Reading substitutions in a minibinder against an N-acetyltransferase domain-containing protein

Target, an N-acetyltransferase domain-containing protein: MQRTTSRLLLRPLRTEDLASLFAIYGDLATNRYNPAGPLIHIDQAQTLLDDWIRHWSVHGYGLWTVASRTDPDDVIGFGGVGLRAFGEVELLNLGYRFAVTAWGQGYATELSRAALEYGFEELRVTEVFALVRPAHAASIGVLEKVGMQRVDVLDDVPGQAPSFVYHTVVASGCAPQRDELDISFSHL

Starting binder, 63 residues: MYDDIFEDMSVEEIFDFLRKLDPEFFLKHSSKLLDAAESGDKKEVIKEARKFYRFFLGGGMYV

Computed backbone of the complex, before any changes:
């Protein structure tokens, strides 16, 4: 399920994306707000890529490889929507990571808008969630620009402050309102 | 993803997989895994392994 934006090519993952994934997710700068830290070995990148490709195989959708429209072989990031565990429930999650050279150009906002549109219009989901570390002001800004709202926290990082849970819905009347994420909660 | 790759592994294979996945985190946080293995209950080992694995995978899905 390939898509384009004004500046981005969003495509399914390929096994050949391993080097780009390792370079981007292994960079110290792109992991400043990642509690799991940078990938330090290529086998970790392979494990992550295999899990993401499996998501595509099982569900027919998943995170995209993000490339420039003017150079489709120039991978600048990864992101989109995919299923993620929020405690004991699986929810549709917006996530992304961009190479440092791609920062400051509005690409995360552009990707996030396309991902939300895809989720609501093509996947026909009613809600999309995102998880952000409290100190990551840049990504909090992106979530707010695309119309997501903070609705809860998730204590997903041992020994640190909980992550903020952001949320948006396609239409009124079906949106849950919560002060804290309920682990027993179990739909998309 | 909730699909569980651990169901087909032995306890030893689970420990080896997690140690390779994140050696530093494994060294700091393996006590619950060891307690589960000492209990002889493979279901508890898998439960703790899932938490570890989900933490690693979740690192790739933040904004």
């Amino acid at each position: 399920m390939q898509r384009t934006t004004s500046r981005l090519l969003l495509r399914p993952l390929r096994t050949e994306d391993l080097a780009s994934l390792f370079a981007i997710y292994g960079d110290l700068a792109t992991n400043r707000y990642n509690p799991a830290g940078p990938l330090i070995h290529i086998d970790q990148a392979q494990t992550l890529l295999d899990d993401w490709i499996r998501h595509w195989s099982v569900h027919g959708y998943g995170l995209w490889t993000v490339a420039s429209r003017t150079d489709p072989d120039d991978v600048i990031g990864f992101g989109g929507v995919g299923l993620r565990a929020f405690g004991e429930v699986e929810l549709l999650n917006l996530g992304y990571r961009f190479a440092v050279t791609a920062w400051g150009q509005g690409y995360a906002t552009e990707l996030s808008r396309a991902a939300l549109e895809y989720g609501f219009e093509e996947l026909r989901v009613t809600e999309v969630f995102a998880l952000v570390r409290p100190a990551h002001a840049a990504s909090i800004g992106v979530l707010e620009k695309v119309g997501m709202q903070r609705v809860d926290v998730l204590d997903d990082v041992p020994g640190q402050a909980p992550s903020f849970v952001y949320h948006t819905v396609v239409a009124s009347g079906c949106a849950p309102q919560r002060d804290e994420l309920d682990i027993s909660f179990s739909h998309l | 993803m909730y699909d569980d790759i651990f169901e087909d592994m032995s306890v030893e294979e689970i420990f080896d997989f997690l140690r390779k996945l994140d050696p530093e985190f494994f060294l700091k946080h393996s006590s619950k895994l060891l307690d589960a293995a000492e209990s002889g209950d493979k279901k508890e080992v898998i439960k703790e392994a899932r938490k570890f694995y989900r933490f690693f995978l979740g690192g790739g899905m933040y904004v």

The site combines target helices bearing Gln44, Thr47 and Leu48, a loop at Pro35 and Ala36, and strands around Tyr96 and Leu131. Binder Leu21 and Phe56 lie against the helical side, while the tail, Met61 to Val63, reaches the strands. Every structure and binding effect described here is computed, not measured. Each mutant is built on and compared with the baseline, the best design so far.

Problem. What follows from changing phenylalanine 25 to leucine, histidine 29 to asparagine, glycine 59 to leucine and glycine 60 to alanine?

Solution. Predicted affinity increases, and this mutant becomes the baseline. In the binder's fifth helix, Leu59 now rests on target Pro35 and Ala36, and its backbone hydrogen bond moves from target Arg97 to Asn34. Ala60 meets target Tyr25 and Leu48, which glycine only grazed. Binder positions 25 and 29 make no lasting contact, so the added nonpolar surface at 59 and 60 is a plausible cause, though no substitution is isolated.

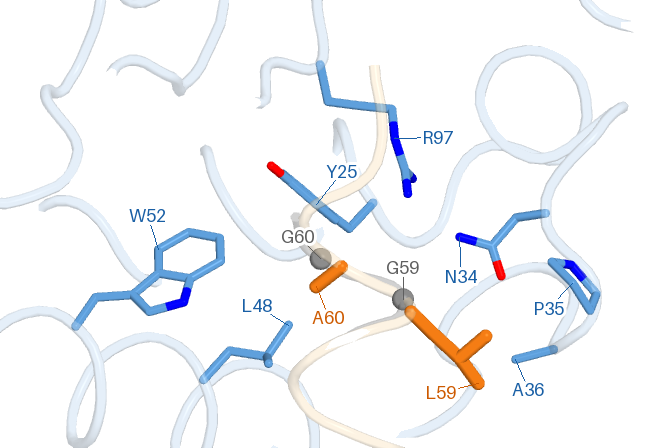
Glycine 59 to leucine and glycine 60 to alanine near target Tyr25, Pro35, Ala36 and Leu48, with old side chains gray, new ones orange and target residues blue. Dashes in these pictures mark polar contacts in a single prediction; only those that persist from model to model count as bonds in the text.

Problem. What about tyrosine 2 to aspartate, glutamate 24 to threonine and tyrosine 62 to methionine?

Solution. Predicted affinity holds about level, and the baseline stays. Position 2 lets go of target His55 and His59, while 24 remains off the interface. Met62 keeps target Leu131 and Arg133 and adds Val132, but gives up Arg84 and hydrogen bonds to Tyr96 and Asp156. Gains and losses may offset each other.

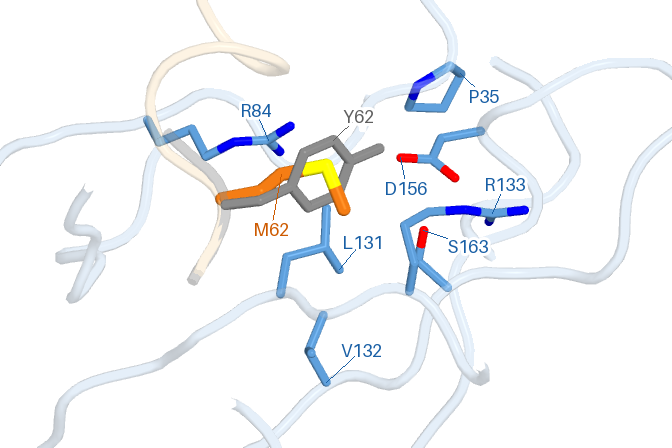
Tyrosine 62 to methionine beside target Leu131, Val132, Arg133 and Asp156.

Problem. How does the binder respond to changing tyrosine 2 to leucine, isoleucine 5 to aspartate, tyrosine 62 to valine and valine 63 to phenylalanine?

Solution. Predicted affinity decreases sharply, and the mutant is dropped. It cannot be placed reliably on the target, so there are no new contacts to read. In the baseline, Val63 sits among target Leu94, Tyr96, Val132 and Leu143. A phenyl ring may not fit there, though the other substitutions could also be responsible.

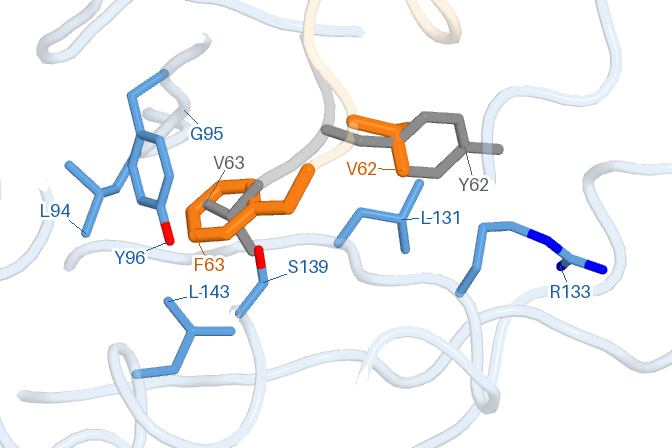
Valine 63 to phenylalanine and tyrosine 62 to valine, with target Tyr96, Leu131 and Leu143.

Problem. What comes of leucine 21 to phenylalanine, phenylalanine 55 to asparagine and phenylalanine 56 to threonine?

Solution. There is a large decrease in predicted affinity, so the baseline stands. Phe21 keeps leucine's contacts with target Gln44 and Thr47. Asn55, however, loses target Pro158, and Thr56 loses Gln44 and Leu48. Small polar groups probably cannot cover the surface those rings did, although a poor fit at 21 is also possible.

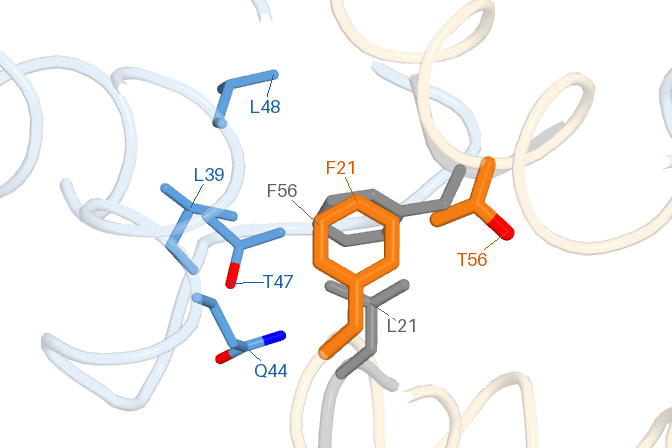
Leucine 21 to phenylalanine and phenylalanine 56 to threonine near target Gln44, Thr47 and Leu48.

Problem. What does tyrosine 62 to methionine do alone?

Solution. Predicted affinity is essentially unchanged, and so the baseline is retained. The flexible methionine again lies along target Leu131, Val132 and Arg133. Tyrosine's ring and its hydrogen bond to target Asp156 therefore appear replaceable.

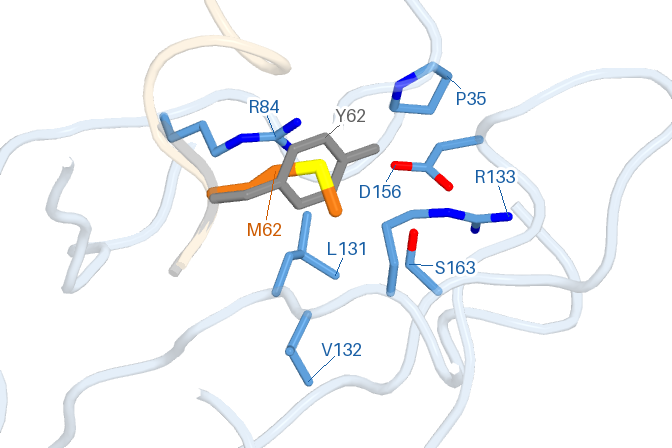
Tyrosine 62 to methionine among target Arg84, Leu131, Arg133 and Asp156.

Problem. And glutamate 24 to threonine by itself?

Solution. Predicted affinity stays about the same, and the substitution is not kept. Neither residue, in the binder's third helix, makes a sustained contact with the target, so the charge seems to matter little.

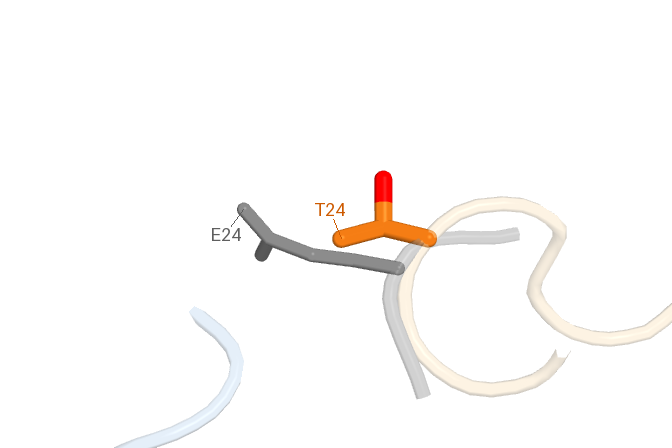
Glutamate 24 to threonine, with no target residue near enough to draw.

Problem. What happens with phenylalanine 17 to tyrosine, phenylalanine 55 to methionine and tyrosine 62 to methionine?

Solution. Predicted affinity increases, and all three enter the baseline. Met55 rests on target Val157, where phenylalanine met Pro158. Tyr17 loses a faint touch on target Thr47, and Met62 packs as it did before. Since Met62 alone is neutral, the gain presumably involves position 17, position 55 or the combination.

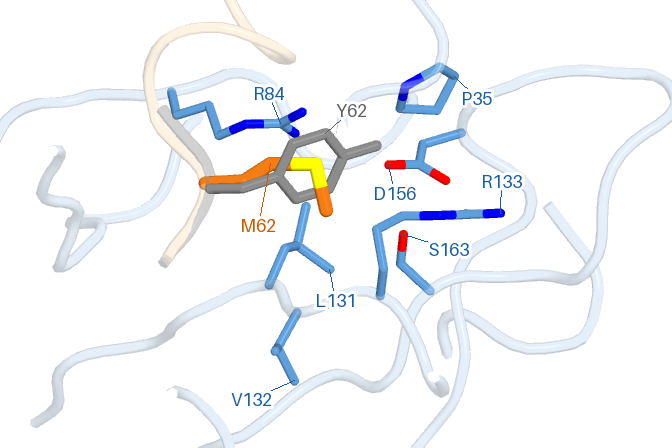
Tyrosine 62 to methionine alongside target Leu131, Val132 and Arg133.

Problem. How does a mutant fare with leucine 21 to asparagine, leucine 25 to methionine and phenylalanine 56 to leucine?

Solution. Its predicted affinity decreases greatly, and it is set aside. Asn21 hydrogen bonds to target Thr47 instead of packing against it, and Met25 loses the contact that Leu25 now makes with target Ala36. Leu56 still reaches target Thr47 and Leu48. The new polar bond may not repay the lost nonpolar packing.

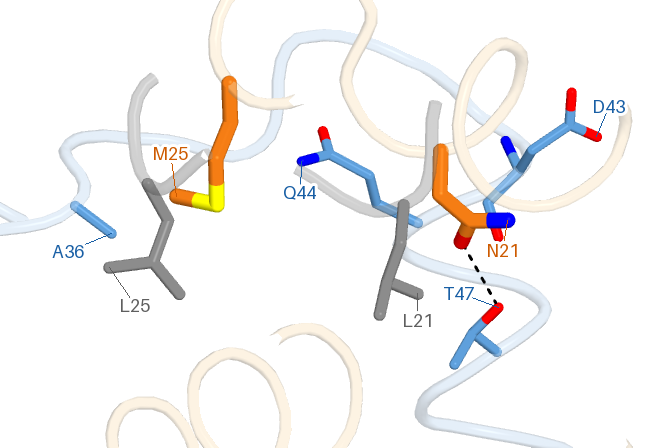
Leucine 21 to asparagine and leucine 25 to methionine near target Ala36, Gln44 and Thr47.

Problem. What is the effect of tyrosine 2 to lysine, aspartate 22 to histidine, glutamate 24 to arginine and leucine 59 to alanine?

Solution. Predicted affinity decreases, leaving the baseline in place. Ala59 forms a backbone hydrogen bond to target Arg97 but no longer covers Pro35 and Val157. Lys2 loses target Arg54, His22 gains Ala36, and Arg24 only skims that loop. Shortening residue 59 is one candidate cause, and the shift toward positive charge is another.

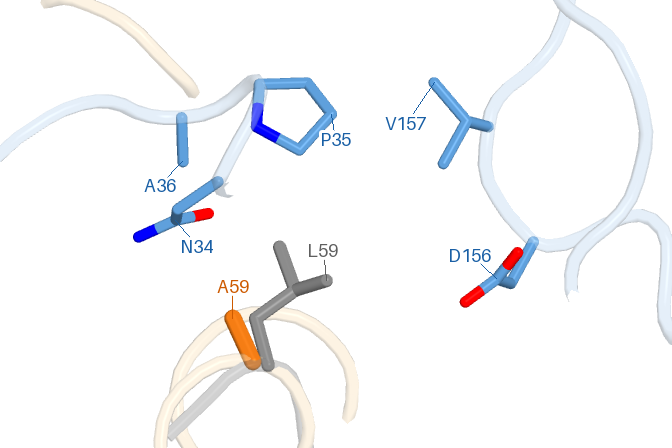
Leucine 59 to alanine beside target Pro35, Ala36 and Val157.

Problem. Where do aspartate 22 to glutamine, leucine 25 to valine, leucine 59 to alanine and methionine 62 to valine lead?

Solution. They bring a steep decrease in predicted affinity, and none is kept. Ala59 again loses target Pro35 and Val157, Val62 retains only Leu131, and Val25, like Gln22, merely brushes Ala36. Trimming several nonpolar side chains at once probably leaves the interface underfilled.

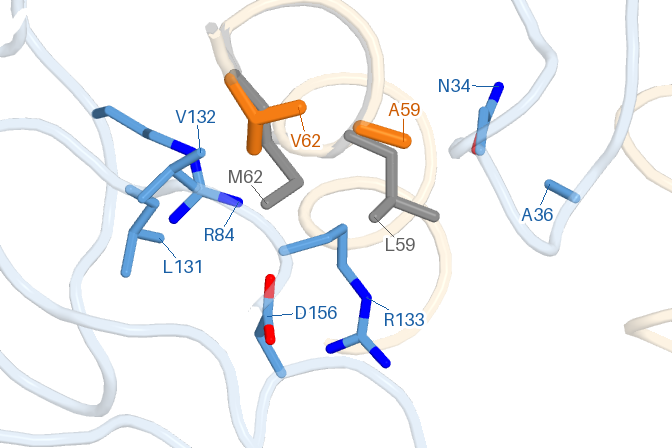
Methionine 62 to valine and leucine 59 to alanine, with target Ala36, Leu131 and Arg133.

Problem. What results from proline 23 to arginine, leucine 59 to arginine and alanine 60 to glycine?

Solution. Predicted affinity decreases strongly, and the baseline holds. Arg59 exchanges target Pro35 and Val157 for Ala36 and a backbone bond to Arg97, while Gly60 loses Leu48. Arg23 lacks proline's light touch on target Ile40 and Gln44. A charge may suit the nonpolar patch poorly, and removing proline or adding glycine could also loosen the binder.

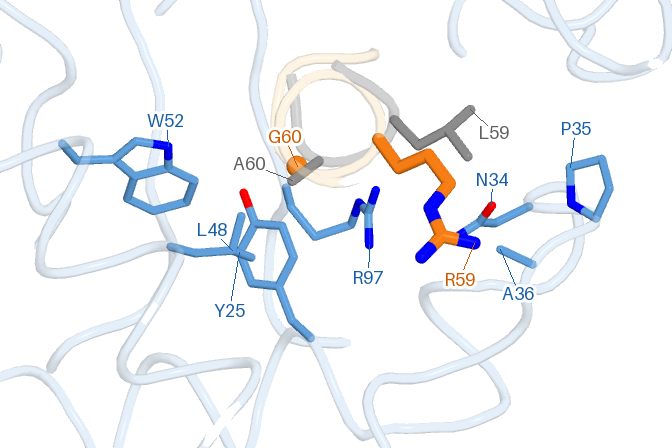
Leucine 59 to arginine and alanine 60 to glycine near target Pro35, Leu48 and Arg97.

Problem. What does arginine 19 to glutamate do?

Solution. It leaves predicted affinity much as it was and is not adopted. This position in the binder's second helix has no persistent target partner with either charge, which may be why the reversal is tolerated.

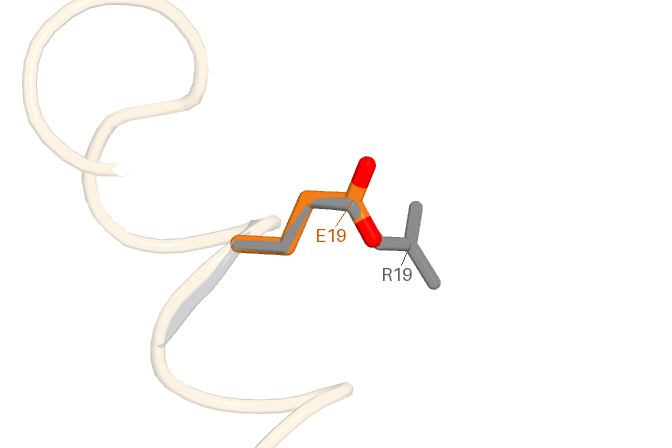
Arginine 19 to glutamate, with no target residue within drawing range.

Problem. What about leucine 21 to alanine?

Solution. Predicted affinity decreases sharply, so leucine stays. Ala21 still touches target Thr47 and keeps the backbone hydrogen bond to Gln44, so the contacts alone do not explain the loss. This single substitution suggests that leucine's bulk matters, either against the target or in supporting the binder's fold.

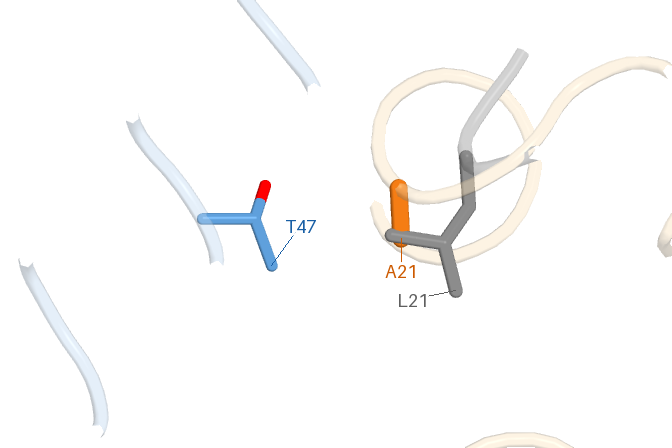
Leucine 21 to alanine next to target Thr47.

Problem. How does aspartate 22 to serine turn out?

Solution. Predicted affinity increases, and Ser22 joins the baseline. Either residue in this binder loop only grazes target Ala36 and Gln44. Elsewhere, binder Glu24 settles against target Ala36, and binder Asn29 hydrogen bonds to the backbone of target Pro158. The benefit may be indirect, with a small neutral residue letting its neighbors sit closer.

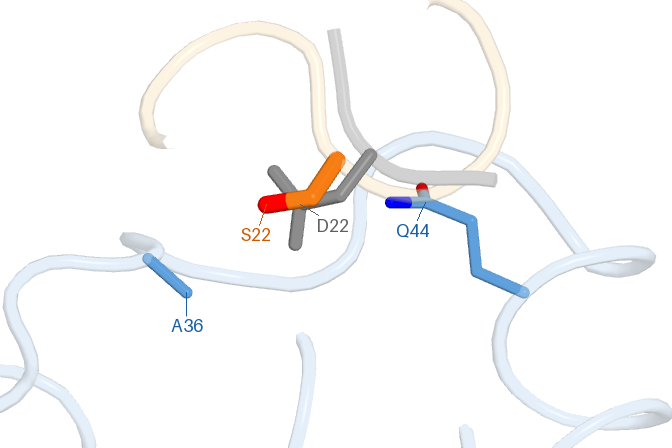
Aspartate 22 to serine near target Ala36 and Gln44.

Problem. What follows from leucine 21 to glutamine?

Solution. Predicted affinity decreases, though less than with alanine, and the baseline remains. Gln21 keeps the backbone bond to target Gln44 but replaces packing on Thr47 with a hydrogen bond. Glutamine seems to supply some of leucine's bulk without its nonpolar character.

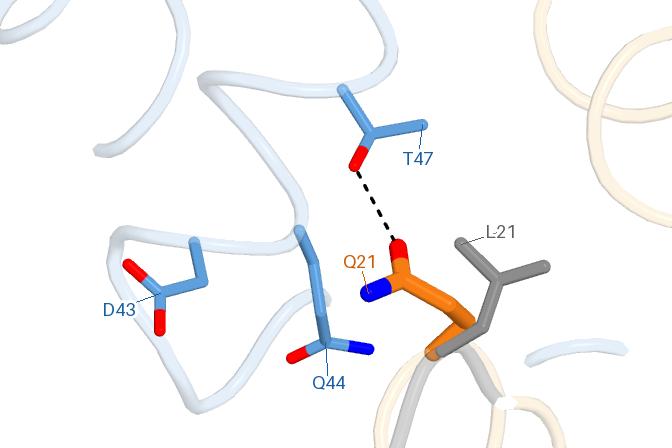
Leucine 21 to glutamine beside target Asp43, Gln44 and Thr47.

The best design overall is the Ser22 mutant, which also carries Tyr17, Leu25, Asn29, Met55, Leu59, Ala60 and Met62. Its predicted affinity is far above the starting binder's, and its interface is modelled with confidence.

Final binder: MYDDIFEDMSVEEIFDYLRKLSPELFLKNSSKLLDAAESGDKKEVIKEARKFYRMFLGLAMMV

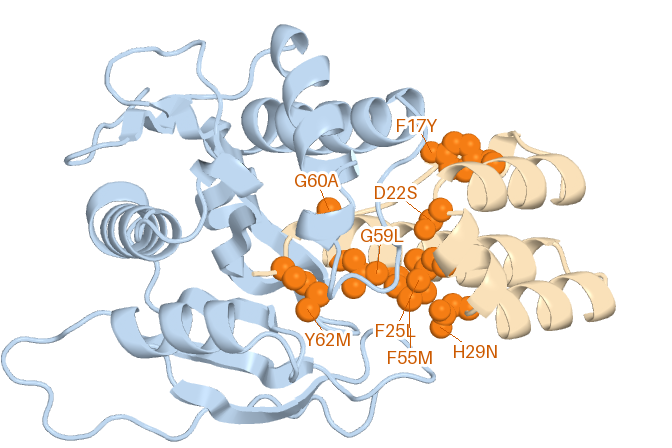
The whole final complex, with the target pale blue, the binder pale orange and side chains that differ from the start as orange spheres.

For this target, the predictions favor well-fitted nonpolar side chains. The clearest case is leucine at binder position 21, against target Thr47. Grouped substitutions suggest leucine at 59 against target Pro35 and Val157, alanine at 60 and phenylalanine at 56 against Leu48, methionine at 55 against Val157, and leucine at 25 against Ala36. At the edge of the interface, serine is favored over aspartate at 22.

In the tail, the favored design keeps Met61 against target Leu63 and Arg84, and forms backbone hydrogen bonds with target Tyr96 and Leu131. Binder position 62 accepts methionine or tyrosine, and valine remains the supported choice at 63. The predictions discourage a small or polar residue at 21 and, less certainly, small polar residues at 55 and 56, a short or charged one at 59, valine at 62 and a bulky ring at 63.